Interviewer: The target is an RNA-binding protein from Eisenbacteria bacterium: MRLDLVLNHLCVFKTRSQAGKACDGGRVWVNGEAARASRPVHVGDVIRFRDSLARFEEEIEVLEVPSGPVPKSRAREMFRVLERRRIENPWDE

The starting design is a nanobody: QVQLVESGGGLVQAGGSLRLSCAASGFSVSGTNSHWYRQAPGKEREWVAAIVRYRGGIHYADSVKGRFTISRDNAKNTVYLQMNSLKPEDTAVYYCNVNARDPYKPGKTYWGQGTQVTVSA

The predicted pose of the binder on its target:
């Protein structure tokens, strides 16, 4: 399933469009590599992303790939948070 | 000091077998998610297989199910890809990816440099 859809179905981003913009804006990495919105996601992938204001960065491990929309409580069971940190210099990569 | 090194690639005839190894140094493969990817000339990198830590299980791309087997040997700190019934379509550079990210101890996502597999008709 496409990265933008997975991020939306896991409730990481409110909409698929927001997830797509994050990917196009270089704010999403999969397994250590910047990722396009169309990238397939598999169980065990590690996804790193930044919020739209680039204030926080979060890294998650995919435990299950959703086949469609799921309730938020179910979505929380489909990934594990590995790290969430404040970005002190969001323009420094 | 911290490395993933793939080996075991080579030239083989269709129908043959190869075993790829992904040896880790500087960190443990125990408790990691490990993936194999491949990239054929002129094509995008393609996911092949995963062995997922804890109870995440073992997963394969449809194109390799029944022919390839991923495994992990914690004592040798190595991830393997056993490739049987090889086809010319399996020709690619094969890459190992190991996600050692853990909230309780140091770890990163690591990539190997790749090993060439060539399957002749």
């Amino acid at each position: 399933m496409r990265l933008d859809l997975v991020l939306n179905h896991l409730c990481v981003f409110k909409t698929r469009s927001q997830a797509g913009k994050a990917c196009d804006g270089g704010r999403v990495w999969v397994n250590g590599e910047a990722a396009r919105a169309s990238r397939p996601v598999h169980v065990g992938d590690v996804i790193r992303f930044r919020d739209s204001l680039a204030r926080f960065e979060e890294e998650i491990e995919v435990l299950e790939v959703p086949s469609g929309p799921v309730p938020k409580s179910r979505a929380r069971e489909m990934f594990r948070v590995l790290e969430r940190r404040r970005i002190e210099n969001p323009w420094d990569e | 000091q911290v490395q993933l090194v793939e080996s075991g690639g080579g030239l083989v005839q269709a129908g043959g077998s190869l075993r790829l190894s992904c040896a880790a140094s500087g960190f443990s493969v125990s408790g990691t998610n490990s993936h194999w990817y491949r990239q054929a000339p002129g094509k995008e990198r393609e996911w092949v297989a995963a062995i997922v830590r804890y109870r995440g299980g073992i997963h394969y791309a449809d194109s390799v199910k029944g022919r390839f087997t991923i495994s992990r040997d914690n004592a040798k700190n190595t991830v393997y890809l056993q490739m049987n019934s090889l086809k010319p379509e399996d020709t690619a550079v094969y890459y190992c990816n190991v996600n050692a990210r853990d909230p309780y101890k140091p770890g990163k996502t690591y990539w190997g440099q790749g090993t060439q597999v060539t399957v002749s008709a």

How does it sit?

Designer: The structures and binding effects here are all computed, not measured. Numbering runs sequentially along each chain. The binder's Asn33 and His35 in CDR1 and Asn99 in CDR3 hydrogen-bond to the backbone of target Gly44, on a strand. CDR2 covers target Val43, CDR3 reaches target Leu82, and the framework adds polar contacts.

Interviewer: What happens with Y54F and N99T?

Designer: Tyr54 grazes target Arg80, while Asn99 hydrogen-bonds to target Asn31 and Gly44 and rests against Val46. The variant is expected to be a weaker binder. It has no reliable pose; threonine may miss asparagine's bonds, though either mutation could be responsible.

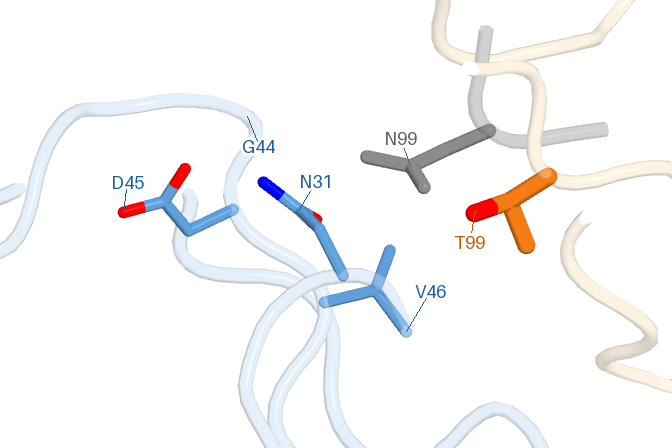
N99T beside target Asn31, Gly44 and Val46, with the old side chain gray, the new one orange and target residues blue. Dashes in these pictures mark polar contacts in a single prediction; the text follows the consensus of the predictions, so the two can differ.

Interviewer: And V52R with Y54L?

Designer: Val52 lies against target Val43 and Gly44; Tyr54 skims target Arg80. A far weaker binder is expected, with no dependable placement. Arginine may be too bulky for valine's space.

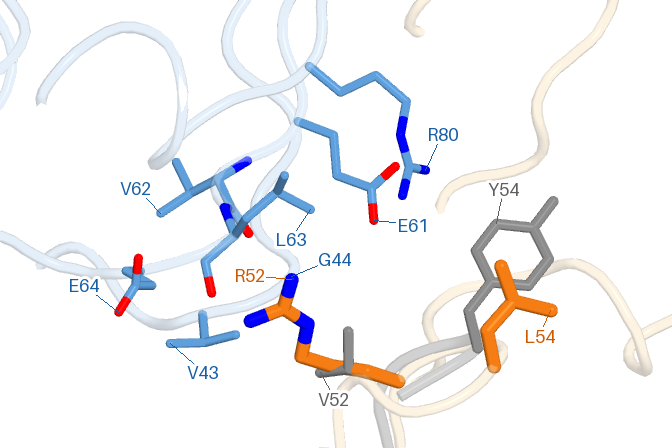
V52R and Y54L overlaid on the earlier pose, near target Val43, Gly44 and Arg80.

Interviewer: What about H35K?

Designer: His35 touches target Gly44 and bonds to its backbone. This is expected to be a much weaker binder. Its pose is uncertain, but burying lysine's charge could be costly.

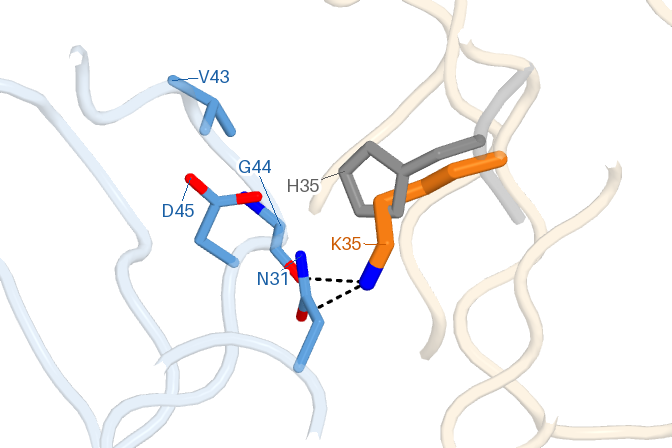
H35K near target Asn31, Gly44 and Asp45.

Interviewer: And H35L?

Designer: Leucine replaces the same histidine on target Gly44. Again, a much weaker binder is expected, without a settled pose. Charge cannot explain both results; perhaps neither side chain fits where the flat ring does.

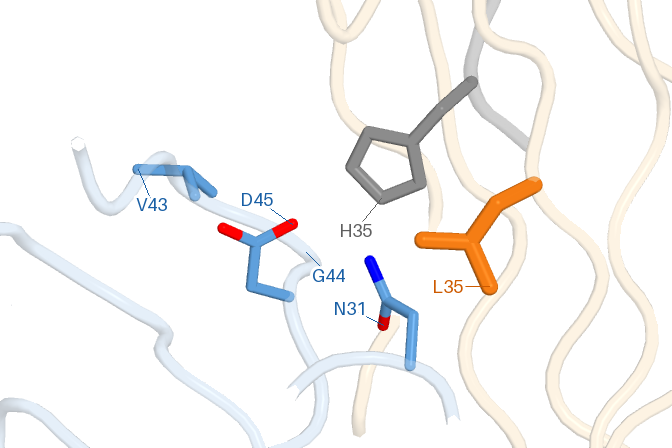
H35L near target Asn31, Gly44 and Asp45.

Interviewer: What does G56E do?

Designer: Gly56, in CDR2, just brushes target Val43. The variant is expected to be a stronger binder and becomes the current lead. Glu56 makes no lasting contact, but binder Tyr54 now meets target Leu63 and binder Pro103 meets target Arg80, while binder Val52 leaves target Gly44. The benefit may be indirect, through loop shape.

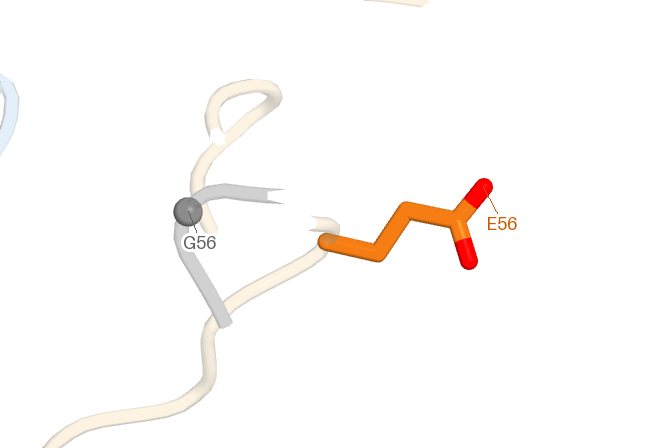
G56E with the old binder overlaid on the new pose and no target residue close enough to draw.

Interviewer: How about N33L with V52N?

Designer: Asn33 hydrogen-bonds to target Gly44 and Glu61; Val52 touches target Val43. Against the current lead, a far weaker binder is expected. No clear pose emerges. Leucine cannot make those bonds and asparagine is more polar than valine, so both may hurt.

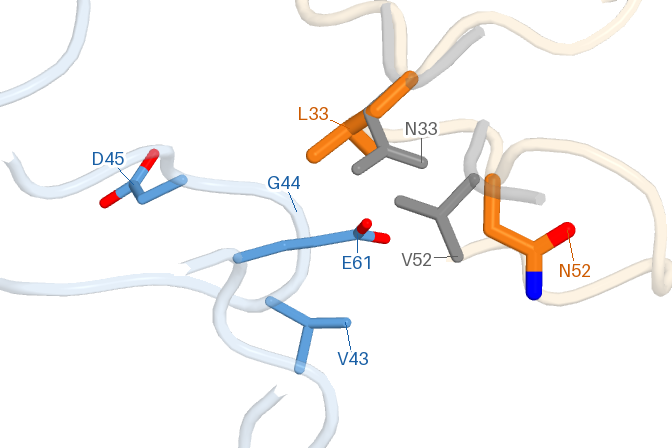
N33L and V52N overlaid on the earlier pose, near target Val43, Gly44 and Glu61.

Interviewer: And Y54L with P103A?

Designer: Tyr54 contacts target Leu63 and hydrogen-bonds to Glu64; Pro103, in CDR3, rests on target Arg80 and Leu82. The pair is expected to give a much weaker binder. Placement is unresolved; losing either ring's packing might matter.

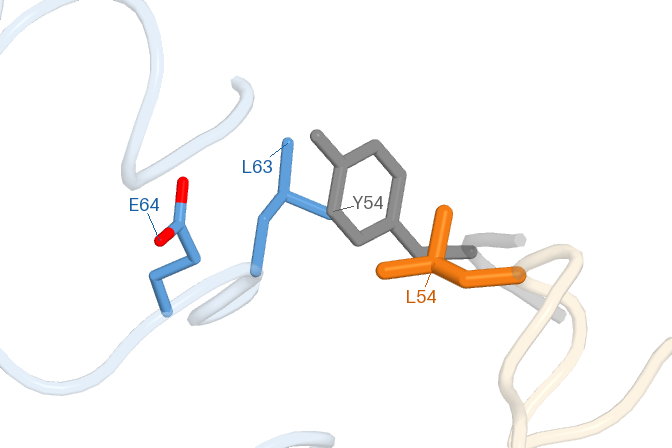
Y54L beside target Leu63 and Glu64.

Interviewer: What about R101F and Y104G?

Designer: In CDR3, Arg101 forms salt bridges with target Glu59 and Glu83 but sits near the target's positive Arg85. Tyr104 has no steady partner. This is expected to be a stronger binder, and both mutations join the current lead. Phe101 lies against target Val46, Glu61 and Leu82, and binder Gly107's backbone bonds to target Glu59, although some contacts go, including binder His35's hydrogen bond. Aromatic packing plausibly outweighs the salt bridges, but Gly104 could also help by letting the loop rearrange.

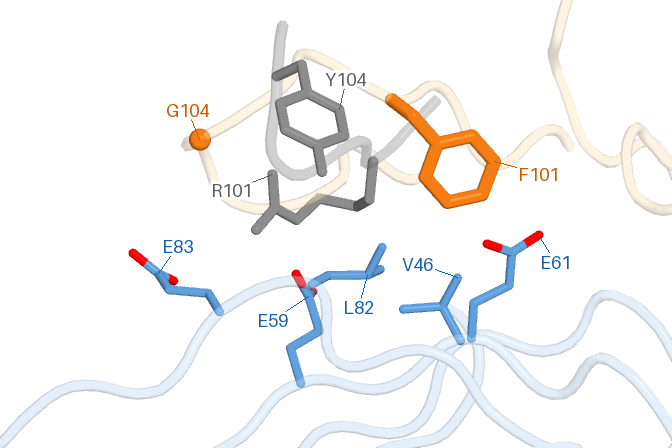
R101F and Y104G with target Val46, Glu59, Glu61, Leu82 and Glu83.

Interviewer: What comes of N33T with N99D?

Designer: Both asparagines bond to target Gly44, with Asn33 also holding target Glu61 and Asn99 target Asn31. A far weaker binder is expected. The pose changes: Thr33 bonds to target Glu59, and Asp99 pairs with target Arg48 while near Glu59's like charge. These contacts apparently cannot replace the backbone anchoring.

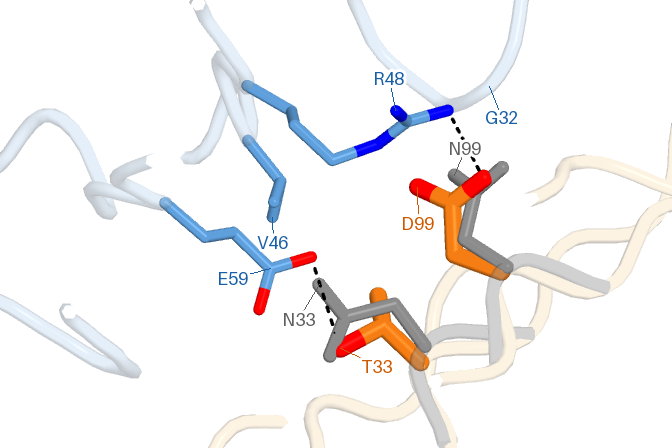
N99D and N33T near target Arg48 and Glu59, with the old binder overlaid on the new pose.

Interviewer: And N33V alone?

Designer: Asn33 links target Gly44 and Glu61. With valine, the design is expected to be a much weaker binder and lacks a reliable pose. This isolates position 33, suggesting its hydrogen bonds matter.

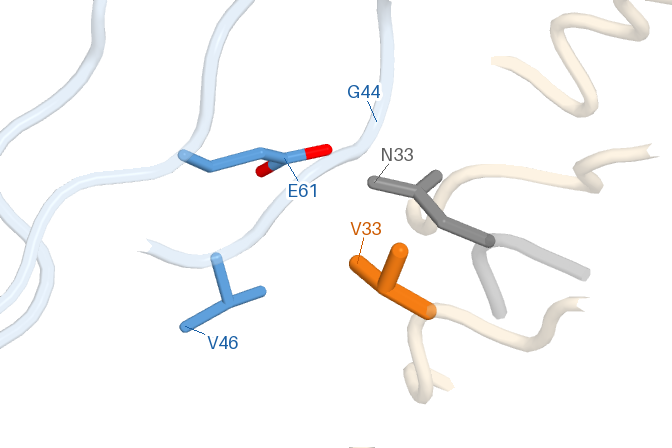
N33V beside target Gly44, Val46 and Glu61.

Interviewer: What about V52T with N99G?

Designer: Val52 contacts target Val43; Asn99 engages target Asn31, Gly44 and Val46. The expectation is a far weaker binder, with no trustworthy pose. Removing the bonding side chain at 99 is a likely cause.

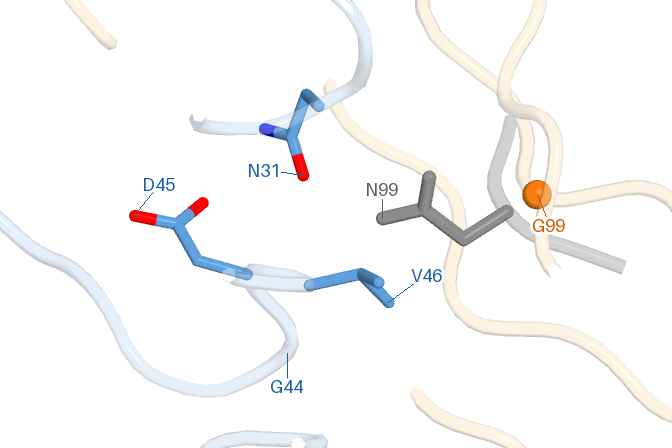
N99G overlaid on the earlier pose, near target Asn31, Gly44 and Val46.

Interviewer: And V52K?

Designer: It replaces that same valine against target Val43. A much weaker binder is expected. The pose is unclear, but as with arginine, a long charged chain probably suits this nonpolar contact poorly.

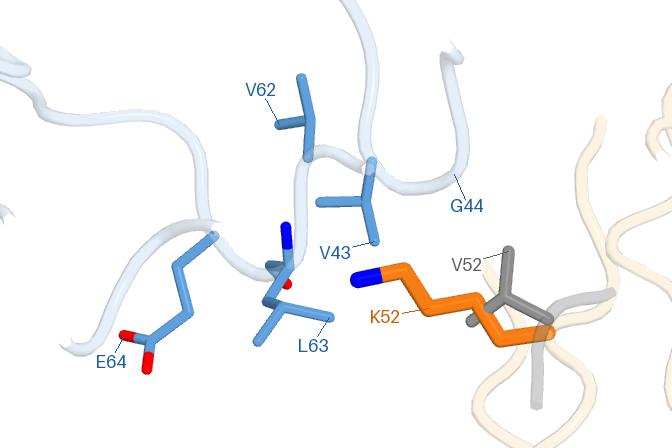
V52K overlaid on the earlier pose, near target Val43, Gly44 and Leu63.

Interviewer: How do N33K and H59Y fare?

Designer: Asn33 bonds to target Gly44 and Glu61, and His59, in CDR2, leans on target Val43. This variant is expected to be a far weaker binder, without a convincing pose. Losing Asn33 may suffice, so tyrosine's effect remains unknown.

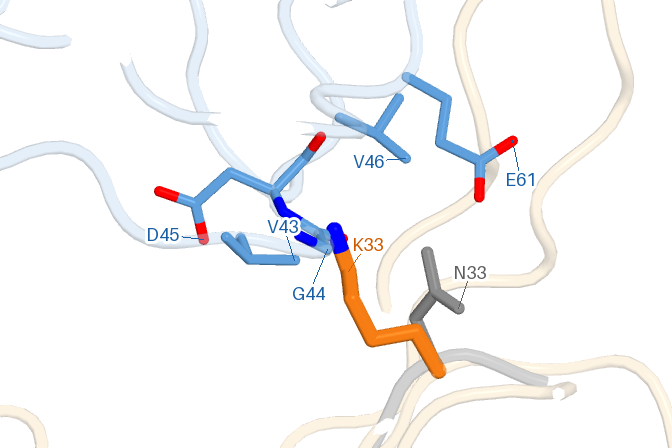
N33K overlaid on the earlier pose, near target Gly44 and Glu61.

Interviewer: What about Y54V with T109D?

Designer: Tyr54 covers target Leu63 and Glu64; Thr109, in CDR3, touches target Asn31 and Gly32. Together the mutations are expected to make a much weaker binder. Placement is uncertain, though aspartate may bury an unpaired charge.

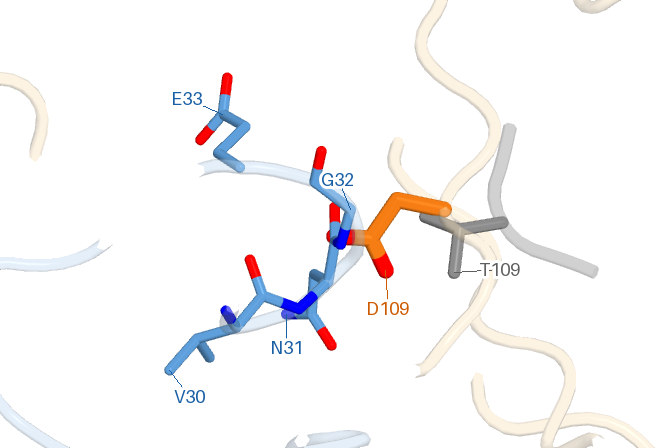
T109D overlaid on the earlier pose, near target Asn31, Gly32 and Glu33.

Interviewer: And Y54V with V52T?

Designer: Tyr54 has those same partners, and Val52 meets target Val43. A weaker binder is expected. Thr52 keeps that contact, but Val54 scarcely reaches target Leu63, suggesting it is too short. The larger losses when these mutations accompany N99G or T109D point toward those partners.

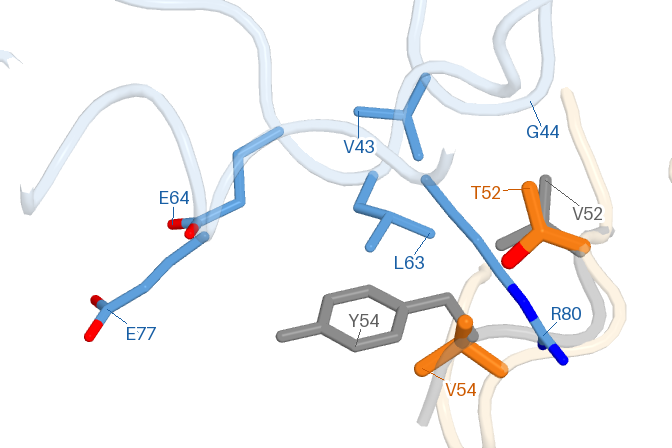
Y54V and V52T with target Val43, Leu63 and Glu64.

Interviewer: What does H35T do?

Designer: In the current lead, His35 touches target Gly44 without a hydrogen bond. The variant is expected to be a comparable binder and is not kept. Thr35 has no stable contact, and binder Asn97 loses its bond to target Asn31. A small residue may fit where lysine and leucine do not, although those were compared with a design that had histidine's bond.

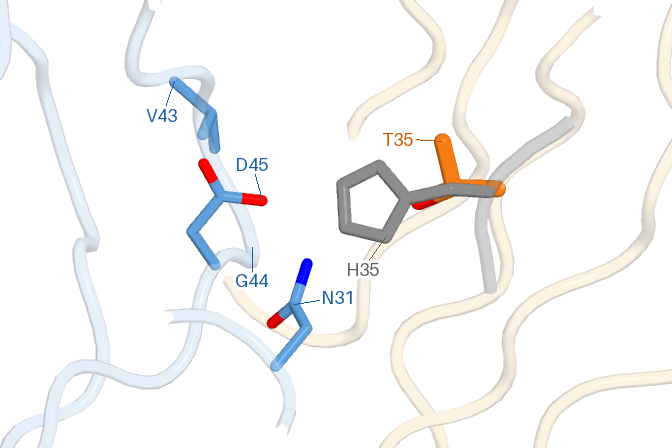
H35T near target Asn31, Gly44 and Asp45.

Interviewer: And N97L with G107A?

Designer: In CDR3, Asn97 hydrogen-bonds to target Asn31, and Gly107's backbone to target Glu59. A stronger binder is expected, making this the current lead. Leu97 rests on target Asn31, while Ala107 keeps the backbone bond and adds contact with target Val46. Binder His35 regains its bond, though the framework loses links from Tyr37 to target Asn31 and Glu44 to target Arg36. Added nonpolar packing may explain the gain, but neither mutation is isolated.

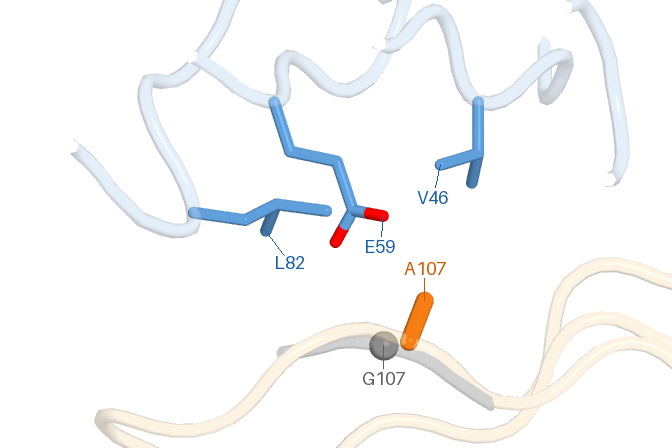
G107A beside target Val46, Glu59 and Leu82.

Interviewer: Which design is best overall?

Designer: The one carrying G56E, N97L, R101F, Y104G and G107A: QVQLVESGGGLVQAGGSLRLSCAASGFSVSGTNSHWYRQAPGKEREWVAAIVRYREGIHYADSVKGRFTISRDNAKNTVYLQMNSLKPEDTAVYYCLVNAFDPGKPAKTYWGQGTQVTVSA

It is expected to be a far stronger binder than the start, and its interface is confidently modelled.

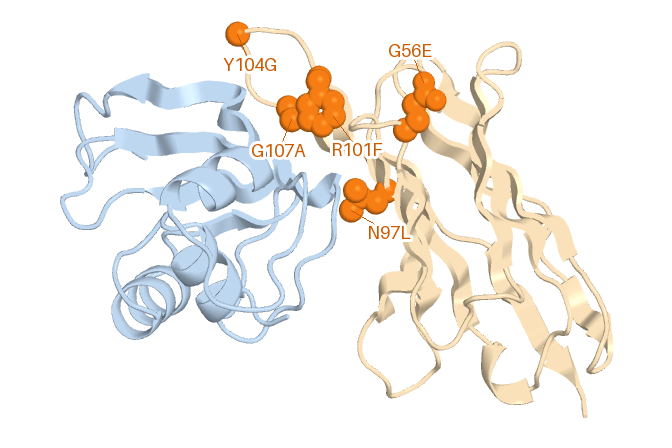
The final complex, with the target pale blue, the binder pale orange and side chains that differ from the start as orange spheres.

Interviewer: What does this target want from a binder?

Designer: The predictions favor polar anchors surrounded by packing. Asparagines at binder positions 33 and 99 hold the backbone of target Gly44. Compact valine at 52 suits target Val43, and tyrosine at 54 reaches target Leu63. Phenylalanine at 101 and alanine at 107 cover target Val46, favored alongside Gly104 and Leu97 in the binder, while its Glu56 seems to help indirectly.

They argue against replacing either anchor, putting long positive chains at 52, or using lysine or leucine at 35, where threonine is tolerated. Less certainly, since the evidence comes from paired mutations, they disfavor shrinking position 54 or placing aspartate at 109.